User: The target is a DUF1257 domain-containing protein from an unclassified Synechococcus.

Target sequence: MFDKAGIQTVSHLSILPTALTDLDRLASVLVAQGYRVEREGRLIGFAGESLRFDLKATSCAGIHFAWRRSASGPQLELIADLERQGASDTYQPRLQRILRLYALSQALDEVEASPALKDVCAC

Starting binder: MKKKKDKILIIYVGDDSFKFRFPEGKDGKDGFDEFAKLIVKDFKKVFEVDGGDPKITIEIEIE

The two are predicted to dock like this:
């Protein structure tokens, strides 16, 4: 099940909305998780179509993720090759882990900036 | 009497865990509640579009 309401497909690449806004945070999470990260490039579809990405991450196993900034707001869009990448049984678990670690990273920065929590420290 | 009044808050994120030491006097509503509020807010925000499972649990223990 890949094509739902609101999902944009260009050839074999799907453009999926996300709530992420911070490319640098996303890149840092990806690097910490062992991904090879590339900035500003193009993904090529089956028929030779191309989509620009602002960030691409590739694992040593060959699974990749790519994002671009939305034209309509500060959010990032996931560019997904659901037929090739999404068929892998590790694609969704890897994506969910990236999202969890992104959320944690953002939350901990807010904790660090909070006056009420200034004496709280990581163990 | 030994002075072991610090409390440890543990966040479980999937299979990972993170421990935070709250000094005495910072473990009340202003400390734990504020910390949990920030964590929950950002996880809800990130997952509101995908509807995925954040897999976050918060526990408190005394060491």
């Amino acid at each position: 099940m890949f094509d739902k309401a609101g999902i944009q497909t260009v050839s074999h690449l799907s453009i999926l909305p996300t709530a992420l806004t911070d490319l640098d945070r996303l890149a840092s999470v990806l690097v910490a998780q062992g991904y090879r990260v590339e900035r500003e490039g193009r993904l090529i579809g089956f028929a030779g179509e191309s989509l620009r990405f602002d960030l691409k991450a590739t694992s040593c196993a060959g699974i990749h993720f790519a994002w671009r900034r939305s034209a309509s707001g500060p959010q990032l869009e996931l560019i997904a090759d659901l037929e090739r990448q999404g068929a892998s049984d590790t694609y969704q678990p890897r994506l969910q882990r990236i999202l969890r670690l992104y959320a944690l990273s953002q939350a901990l920065d807010e904790v660090e900036a909070s006056p009420a929590l200034k004496d709280v420290c990581a163990c | 009497m030994k002075k072991k009044k610090d409390k440890i808050l543990i966040i479980y994120v999937g299979d990972d865990s993170f421990k935070f030491r709250f000094p005495e006097g910072k473990d009340g509503k202003d400390g734990f509640d504020e910390f949990a509020k920030l964590i929950v807010k950002d996880f809800k925000k990130v997952f509101e579009v995908d509807g995925g499972d954040p897999k976050i649990t918060i526990e408190i223990e005394i060491e």

Expert: Every structure and outcome here is a computed prediction, with no binding measurements behind it.

User: What happens if we swap the binder's Asp50 to Leu and Pro54 to Lys?

Expert: The pair is predicted to impair binding greatly. The original residues only graze the target's Leu99 and Arg100, and the variant has no reliable docked structure. Lys54 might repel Arg100 or loosen its own loop, but neither swap can be singled out.

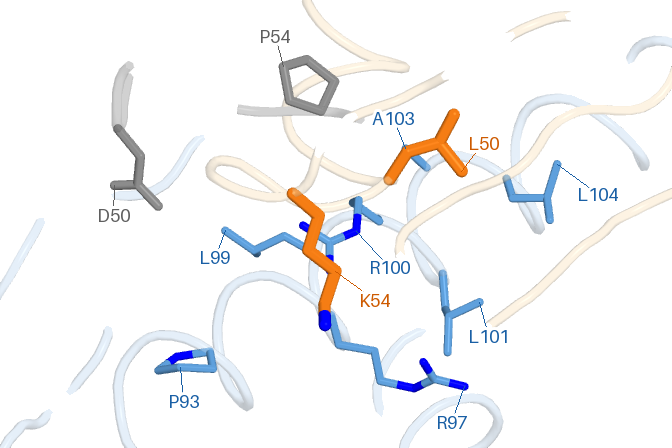
Asp50 to Leu and Pro54 to Lys near the target's Leu99 and Arg100, with old side chains gray, new ones orange and target residues blue. Dashes in these pictures mark polar contacts in a single prediction; only those that persist from model to model count as bonds in the text.

User: What about Phe18 to His, in the binder's second strand?

Expert: This is predicted to impair binding. Histidine still lies against the target's Leu104, but is smaller and more polar, probably a poorer partner for leucine. Binder Asp16 also loses its salt bridge to target Arg97.

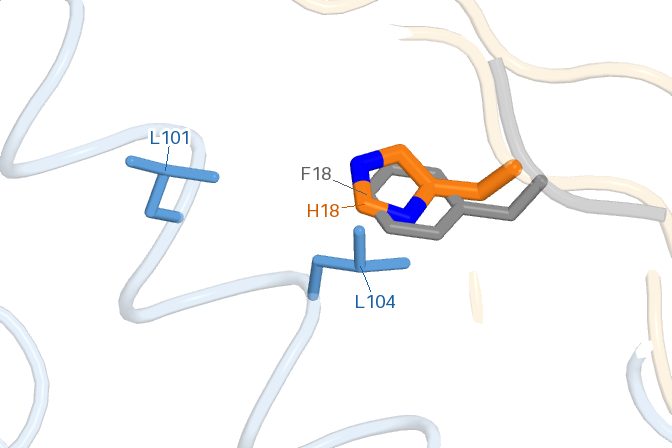
Phe18 to His beside the target's Leu101 and Leu104.

User: And Phe43 to Arg, in the helix?

Expert: Predicted binding is severely impaired. Phe43 rests on the target's Arg100, Ala103 and Leu104, whereas the variant finds no dependable placement. Arginine would presumably bury a positive charge beside another.

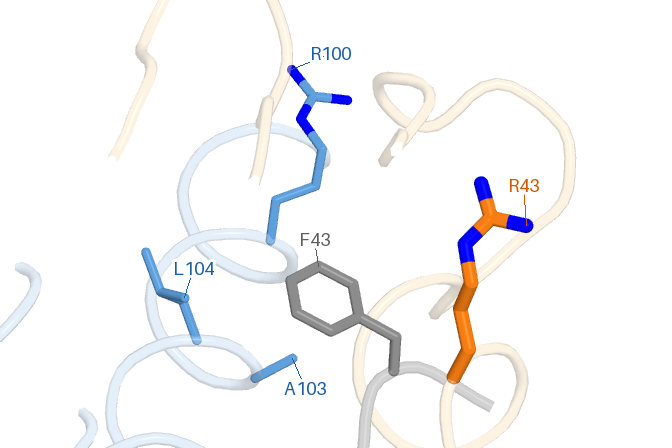
Phe43 to Arg with the target's Arg100, Ala103 and Leu104.

User: Gly14 to Asp with Ile39 to Asp?

Expert: Together they are predicted to impair binding heavily. No convincing complex emerges. Gly14 sits in a loop near target Arg100, and Ile39 skims target Leu104, Ala107 and Leu108. A carboxylate may suit that oily patch badly, though losing the flexible glycine could also matter.

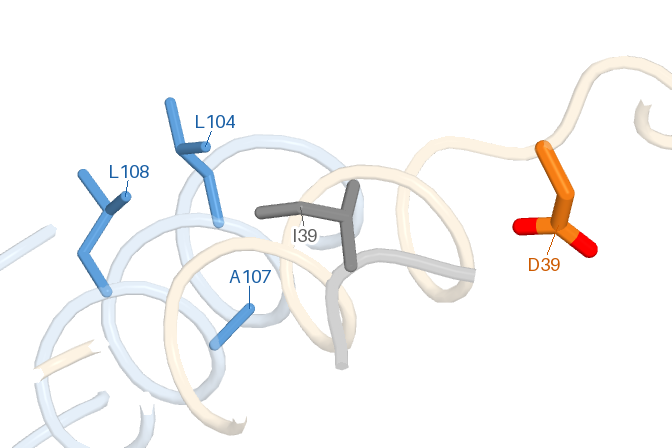
Ile39 to Asp near the target's Leu104, Ala107 and Leu108.

User: How does Asp50 to His fare?

Expert: It is predicted to improve binding, and becomes the incumbent. Aspartate hardly reaches the target's Leu99, while histidine settles against it. A largely uncharged ring is probably a better neighbor for leucine.

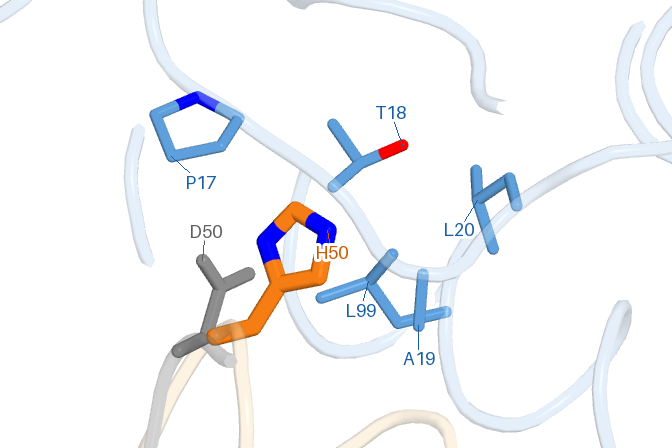
Asp50 to His near the target's Thr18 and Leu99.

User: Now Ile8 to Met, Leu38 to Met and Asp42 to Leu?

Expert: The model predicts greatly impaired binding. In the incumbent, Ile8 brushes target Cys123, Leu38 covers target Glu110 and Val111, and Asp42 hydrogen-bonds to target Gln106. Leucine cannot make that bond, but without a trustworthy structure the cause stays open.

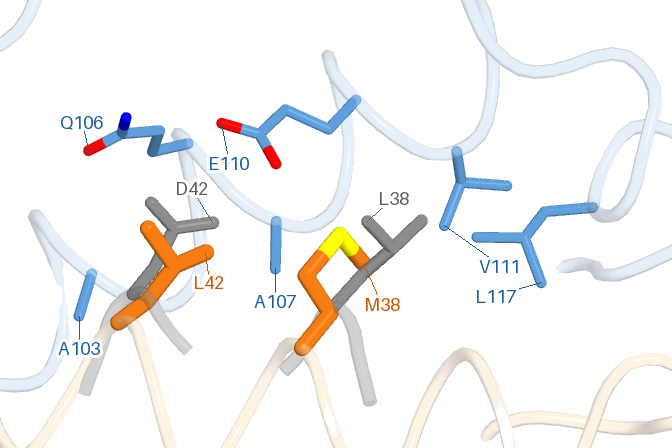
Asp42 to Leu and Leu38 to Met by the target's Gln106, Glu110 and Val111.

User: Asp16 to Glu, Gly31 to Lys and Asp42 to His?

Expert: These are predicted to improve binding, and all enter the incumbent. Glu16 keeps the salt bridge to target Arg97 and adds a hydrogen bond to target Gln33. Lys31 reaches across the target's Leu117 and Val120 and pairs with its Asp119. His42 hydrogen-bonds to both Gln106 and Glu110 of the target, removing a negative charge that sat close to Glu110. Any of them could contribute.

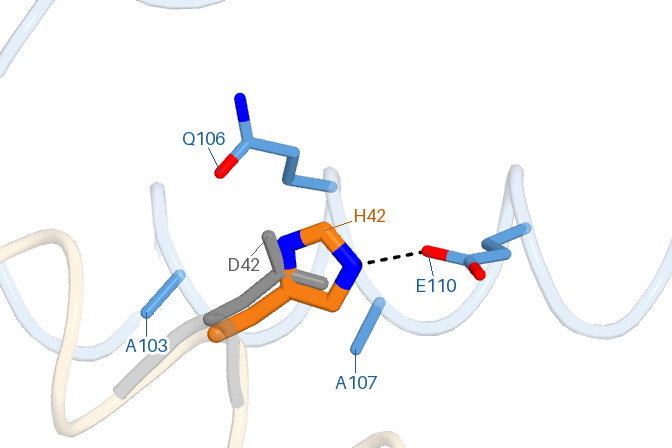
Asp42 to His with the target's Gln106, Ala107 and Glu110.

User: What does Val13 to Asp do, in the first strand?

Expert: It is predicted to impair binding sharply. Aspartate forms salt bridges with the target's Arg97 and Arg100, but gives up valine's packing on target Leu101 and the backbone hydrogen bond to Arg97. Binder Asp15 loses its own bridge to Arg97. The new charge pairs apparently cannot replace a snug nonpolar fit.

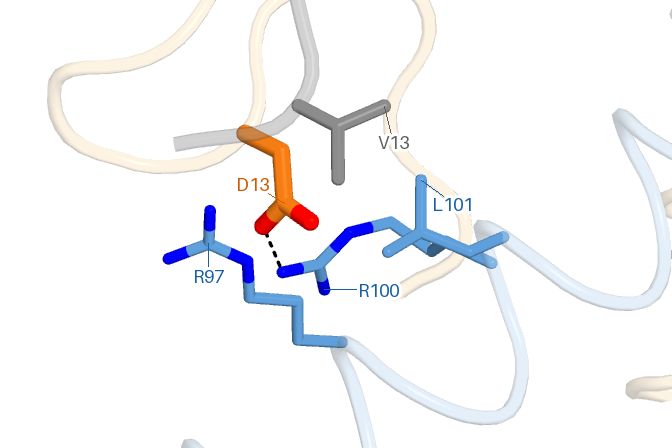
Val13 to Asp among the target's Arg97, Arg100 and Leu101.

User: Pro54 to Asp?

Expert: Binding is predicted to be impaired. Both residues merely skirt target Arg100, so no salt bridge appears, and binder Glu16 loses its bond to target Gln33. Proline may help by stiffening the loop.

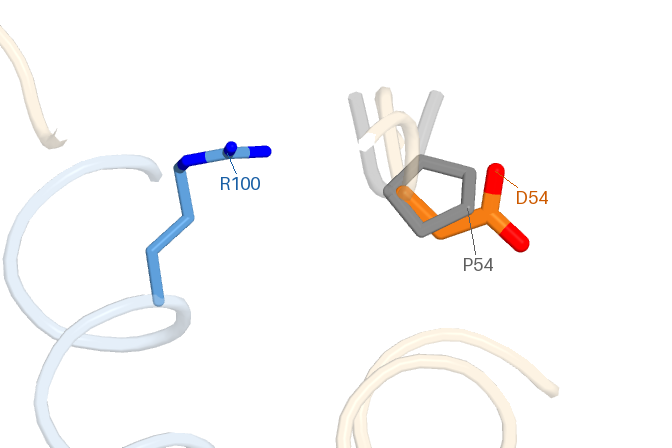
Pro54 to Asp near the target's Arg100.

User: Phe35 to Ile, in the helix?

Expert: The prediction is strongly impaired binding. Isoleucine keeps the target's Val111 and Val120 and picks up its Leu117, but no longer reaches its Leu108. Binder Val13 and Asp15 also lose their bonds to target Arg97. The ring's reach seems to help seat the whole binder.

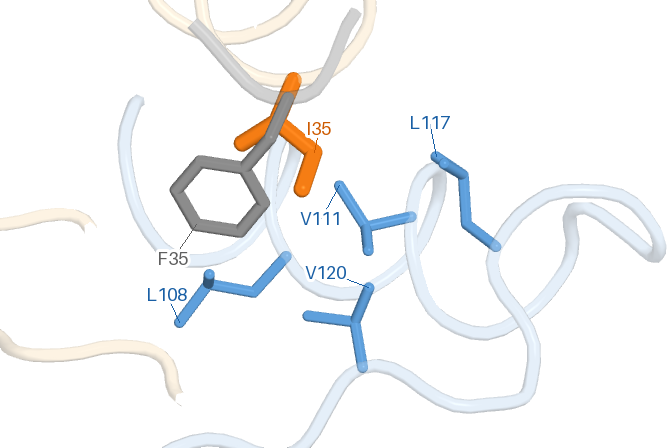
Phe35 to Ile among the target's Leu108, Val111, Leu117 and Val120.

User: Lys19 to Arg, Leu38 to Ile and Glu61 to Val?

Expert: This variant is predicted to improve binding and takes over as incumbent. Ile38 adds target Ala107 to the packing on Glu110 and Val111. Arg19 preserves the backbone pairing with target Cys123, and position 61 stays off the interface. Closer packing at 38 is a plausible reason, though it is not isolated.

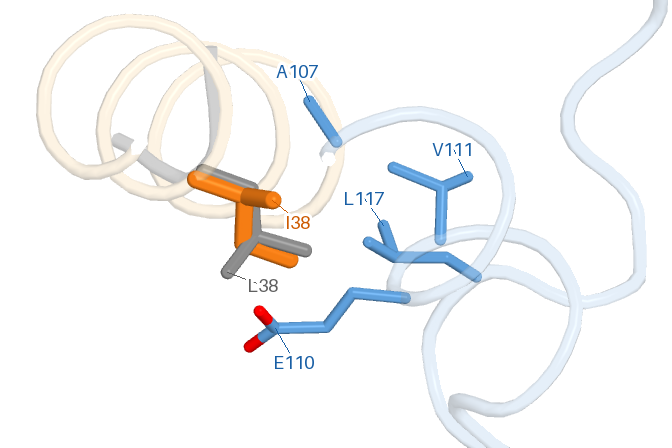
Leu38 to Ile with the target's Ala107, Glu110 and Val111.

User: Ile11 to Met, Phe22 to Tyr and Phe35 to Ile?

Expert: They are predicted to impair binding greatly. Met11 stays at the fringe of target Leu104, and Tyr22 keeps the contact with target Val120. Ile35 again misses target Leu108, and its earlier result alone suggests it could account for much of the loss.

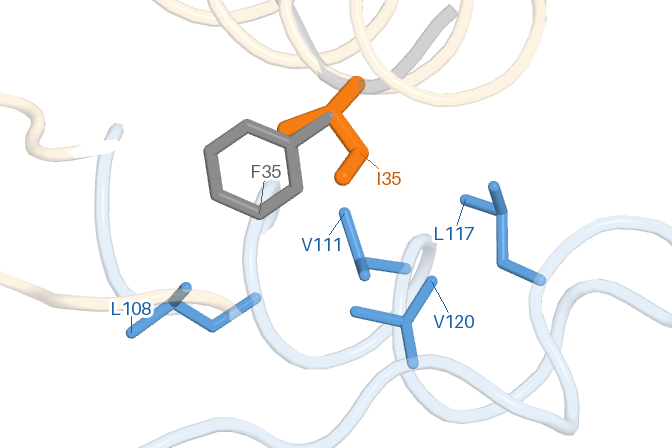
Phe35 to Ile beside the target's Leu108, Val111 and Val120.

User: Asp15 to Ser, Phe20 to Tyr and Lys55 to Leu?

Expert: The set is predicted to impair binding. Ser15 cannot form the salt bridge to target Arg97, and position 55 loses its backbone hydrogen bond to target Arg100. Tyr20 shifts from target Val120 toward Cys121, while binder Arg21 loses its backbone pairing with that cysteine. The blame may be shared.

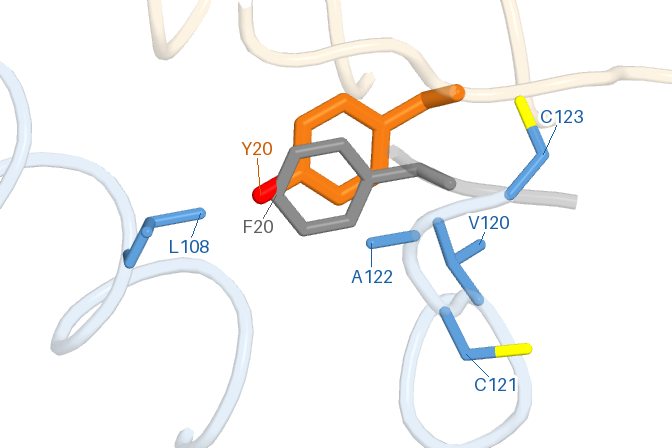
Phe20 to Tyr near the target's Leu108, Val120, Cys121 and Ala122.

User: Gly52 to Tyr, in the loop after the helix?

Expert: This swap is predicted to impair binding. Glycine scarcely meets target Gln96, whereas tyrosine leans on target Leu99. However, binder Val13 and Asp53 lose backbone hydrogen bonds to target Arg97 and Arg100, suggesting that fitting the ring displaces other residues.

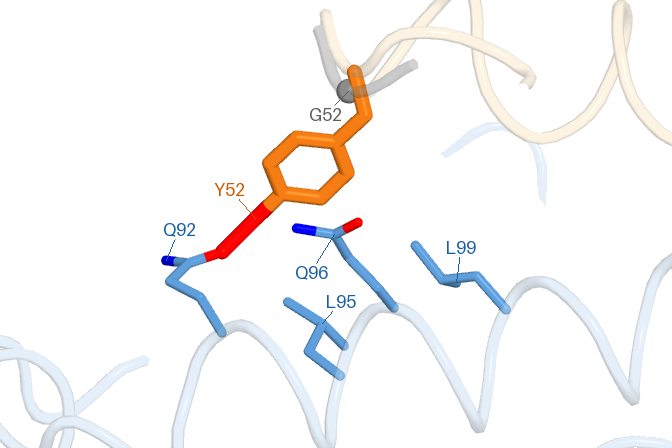
Gly52 to Tyr near the target's Gln96 and Leu99.

User: Asp15 to Ser, Ile38 to Thr and Lys55 to Asn?

Expert: Impaired binding is the prediction. Thr38 keeps isoleucine's partners, though with less nonpolar surface, and Asn55 retains the backbone bond to target Arg100. Both binder positions 15 and 16 lose their salt bridges to target Arg97, which may be part of the cost.

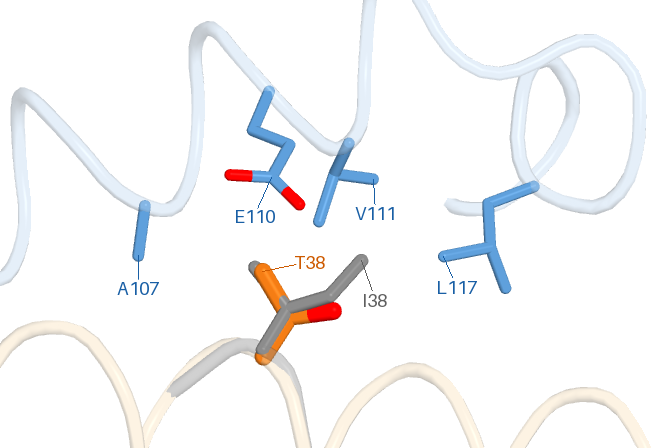
Ile38 to Thr with the target's Ala107, Glu110 and Val111.

User: Pro23 to Lys with Phe43 to Val?

Expert: These are predicted to impair binding severely. Position 23 has no lasting target contact either way. Val43 just grazes target Ala103 and leaves target Arg100 and Leu104, so an underfilled interface is the likelier explanation.

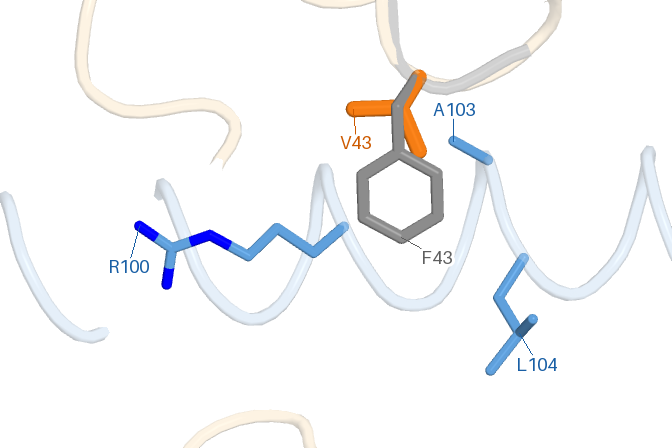
Phe43 to Val by the target's Arg100, Ala103 and Leu104.

User: Glu16 to Gln, Phe20 to Val and Phe22 to Leu?

Expert: Predicted binding is heavily impaired. Gln16 trades the salt bridge with target Arg97 for a hydrogen bond. Val20 falls short of the target's Leu108, Val120 and Ala122, although Leu22 still meets Val120. Lost bulk and lost charge may both count.

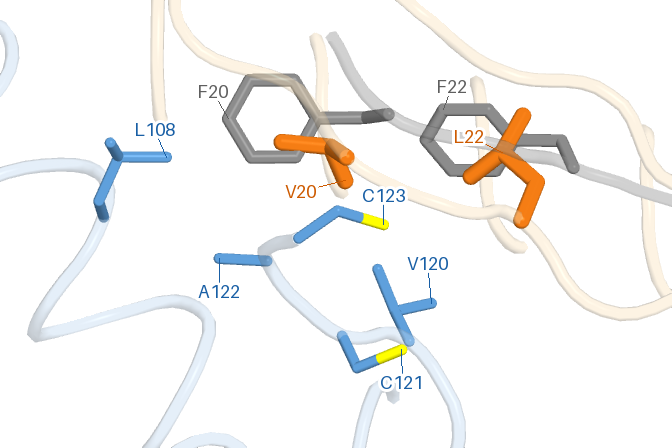
Phe20 to Val and Phe22 to Leu near the target's Leu108, Val120 and Ala122.

User: Phe47 to Leu with Gly52 to Tyr?

Expert: The pair is predicted to improve binding, giving a new incumbent. Leu47 keeps the packing on target Leu99 and Arg100. Tyr52 now lies along the target's Leu95, Gln96 and Leu99 and hydrogen-bonds to its Gln92. Since Tyr52 alone is unfavorable, the smaller Leu47 may make room for it, though Leu47 is never tried separately.

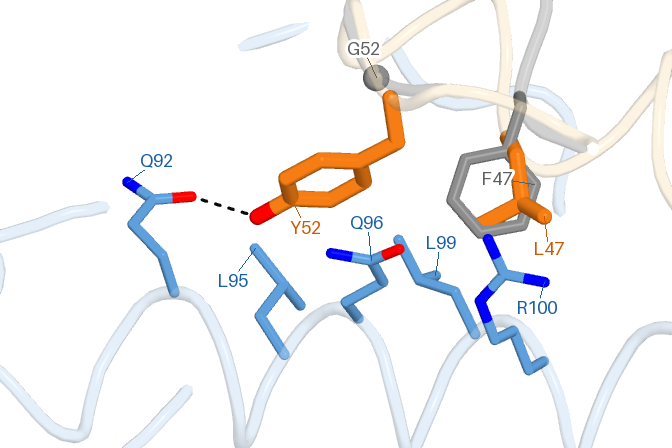
Phe47 to Leu and Gly52 to Tyr with the target's Gln92, Leu95, Gln96, Leu99 and Arg100.

User: Which design is best overall, and what does this target want?

Expert: That last variant, which is predicted to improve binding greatly over the start. It carries Glu16, Arg19, Lys31, Ile38, His42, Leu47, His50, Tyr52 and Val61.

Final binder: MKKKKDKILIIYVGDESFRFRFPEGKDGKDKFDEFAKIIVKHFKKVLEVHGYDPKITIEIVIE

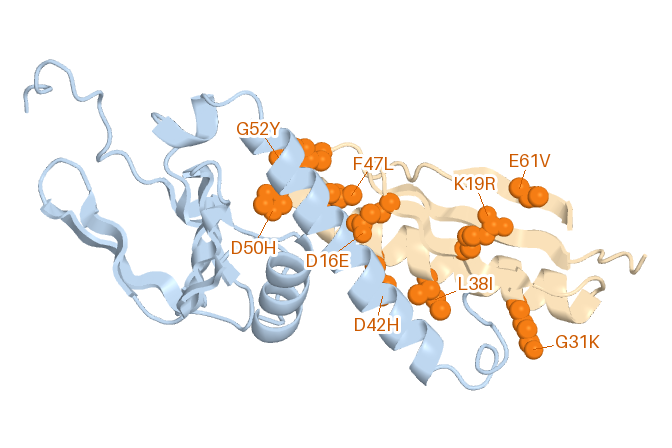
The whole final complex, with the target pale blue, the binder pale orange and side chains changed from the start as orange spheres.

The predictions favor a nonpolar core against the target's helix from Leu99 to Val111 and its tail around Val120. On the binder, that means phenylalanines at 18, 20, 35 and 43, valine at 13 and a hydrophobic residue such as isoleucine at 38. Near target Leu99, they favor binder His50, and Tyr52 when accompanied by Leu47.

Around the core, the favored designs place acids at 15 and 16 for target Arg97, lysine at 31 for target Asp119 and histidine at 42 for target Gln106 and Glu110, though none of these is tested alone. They also keep Pro54 and the backbone pairing between binder position 19 and target Cys123.

The predictions argue against shrinking the core rings, putting charges at binder positions 13 or 43, and adding side-chain contacts at the expense of backbone hydrogen bonds.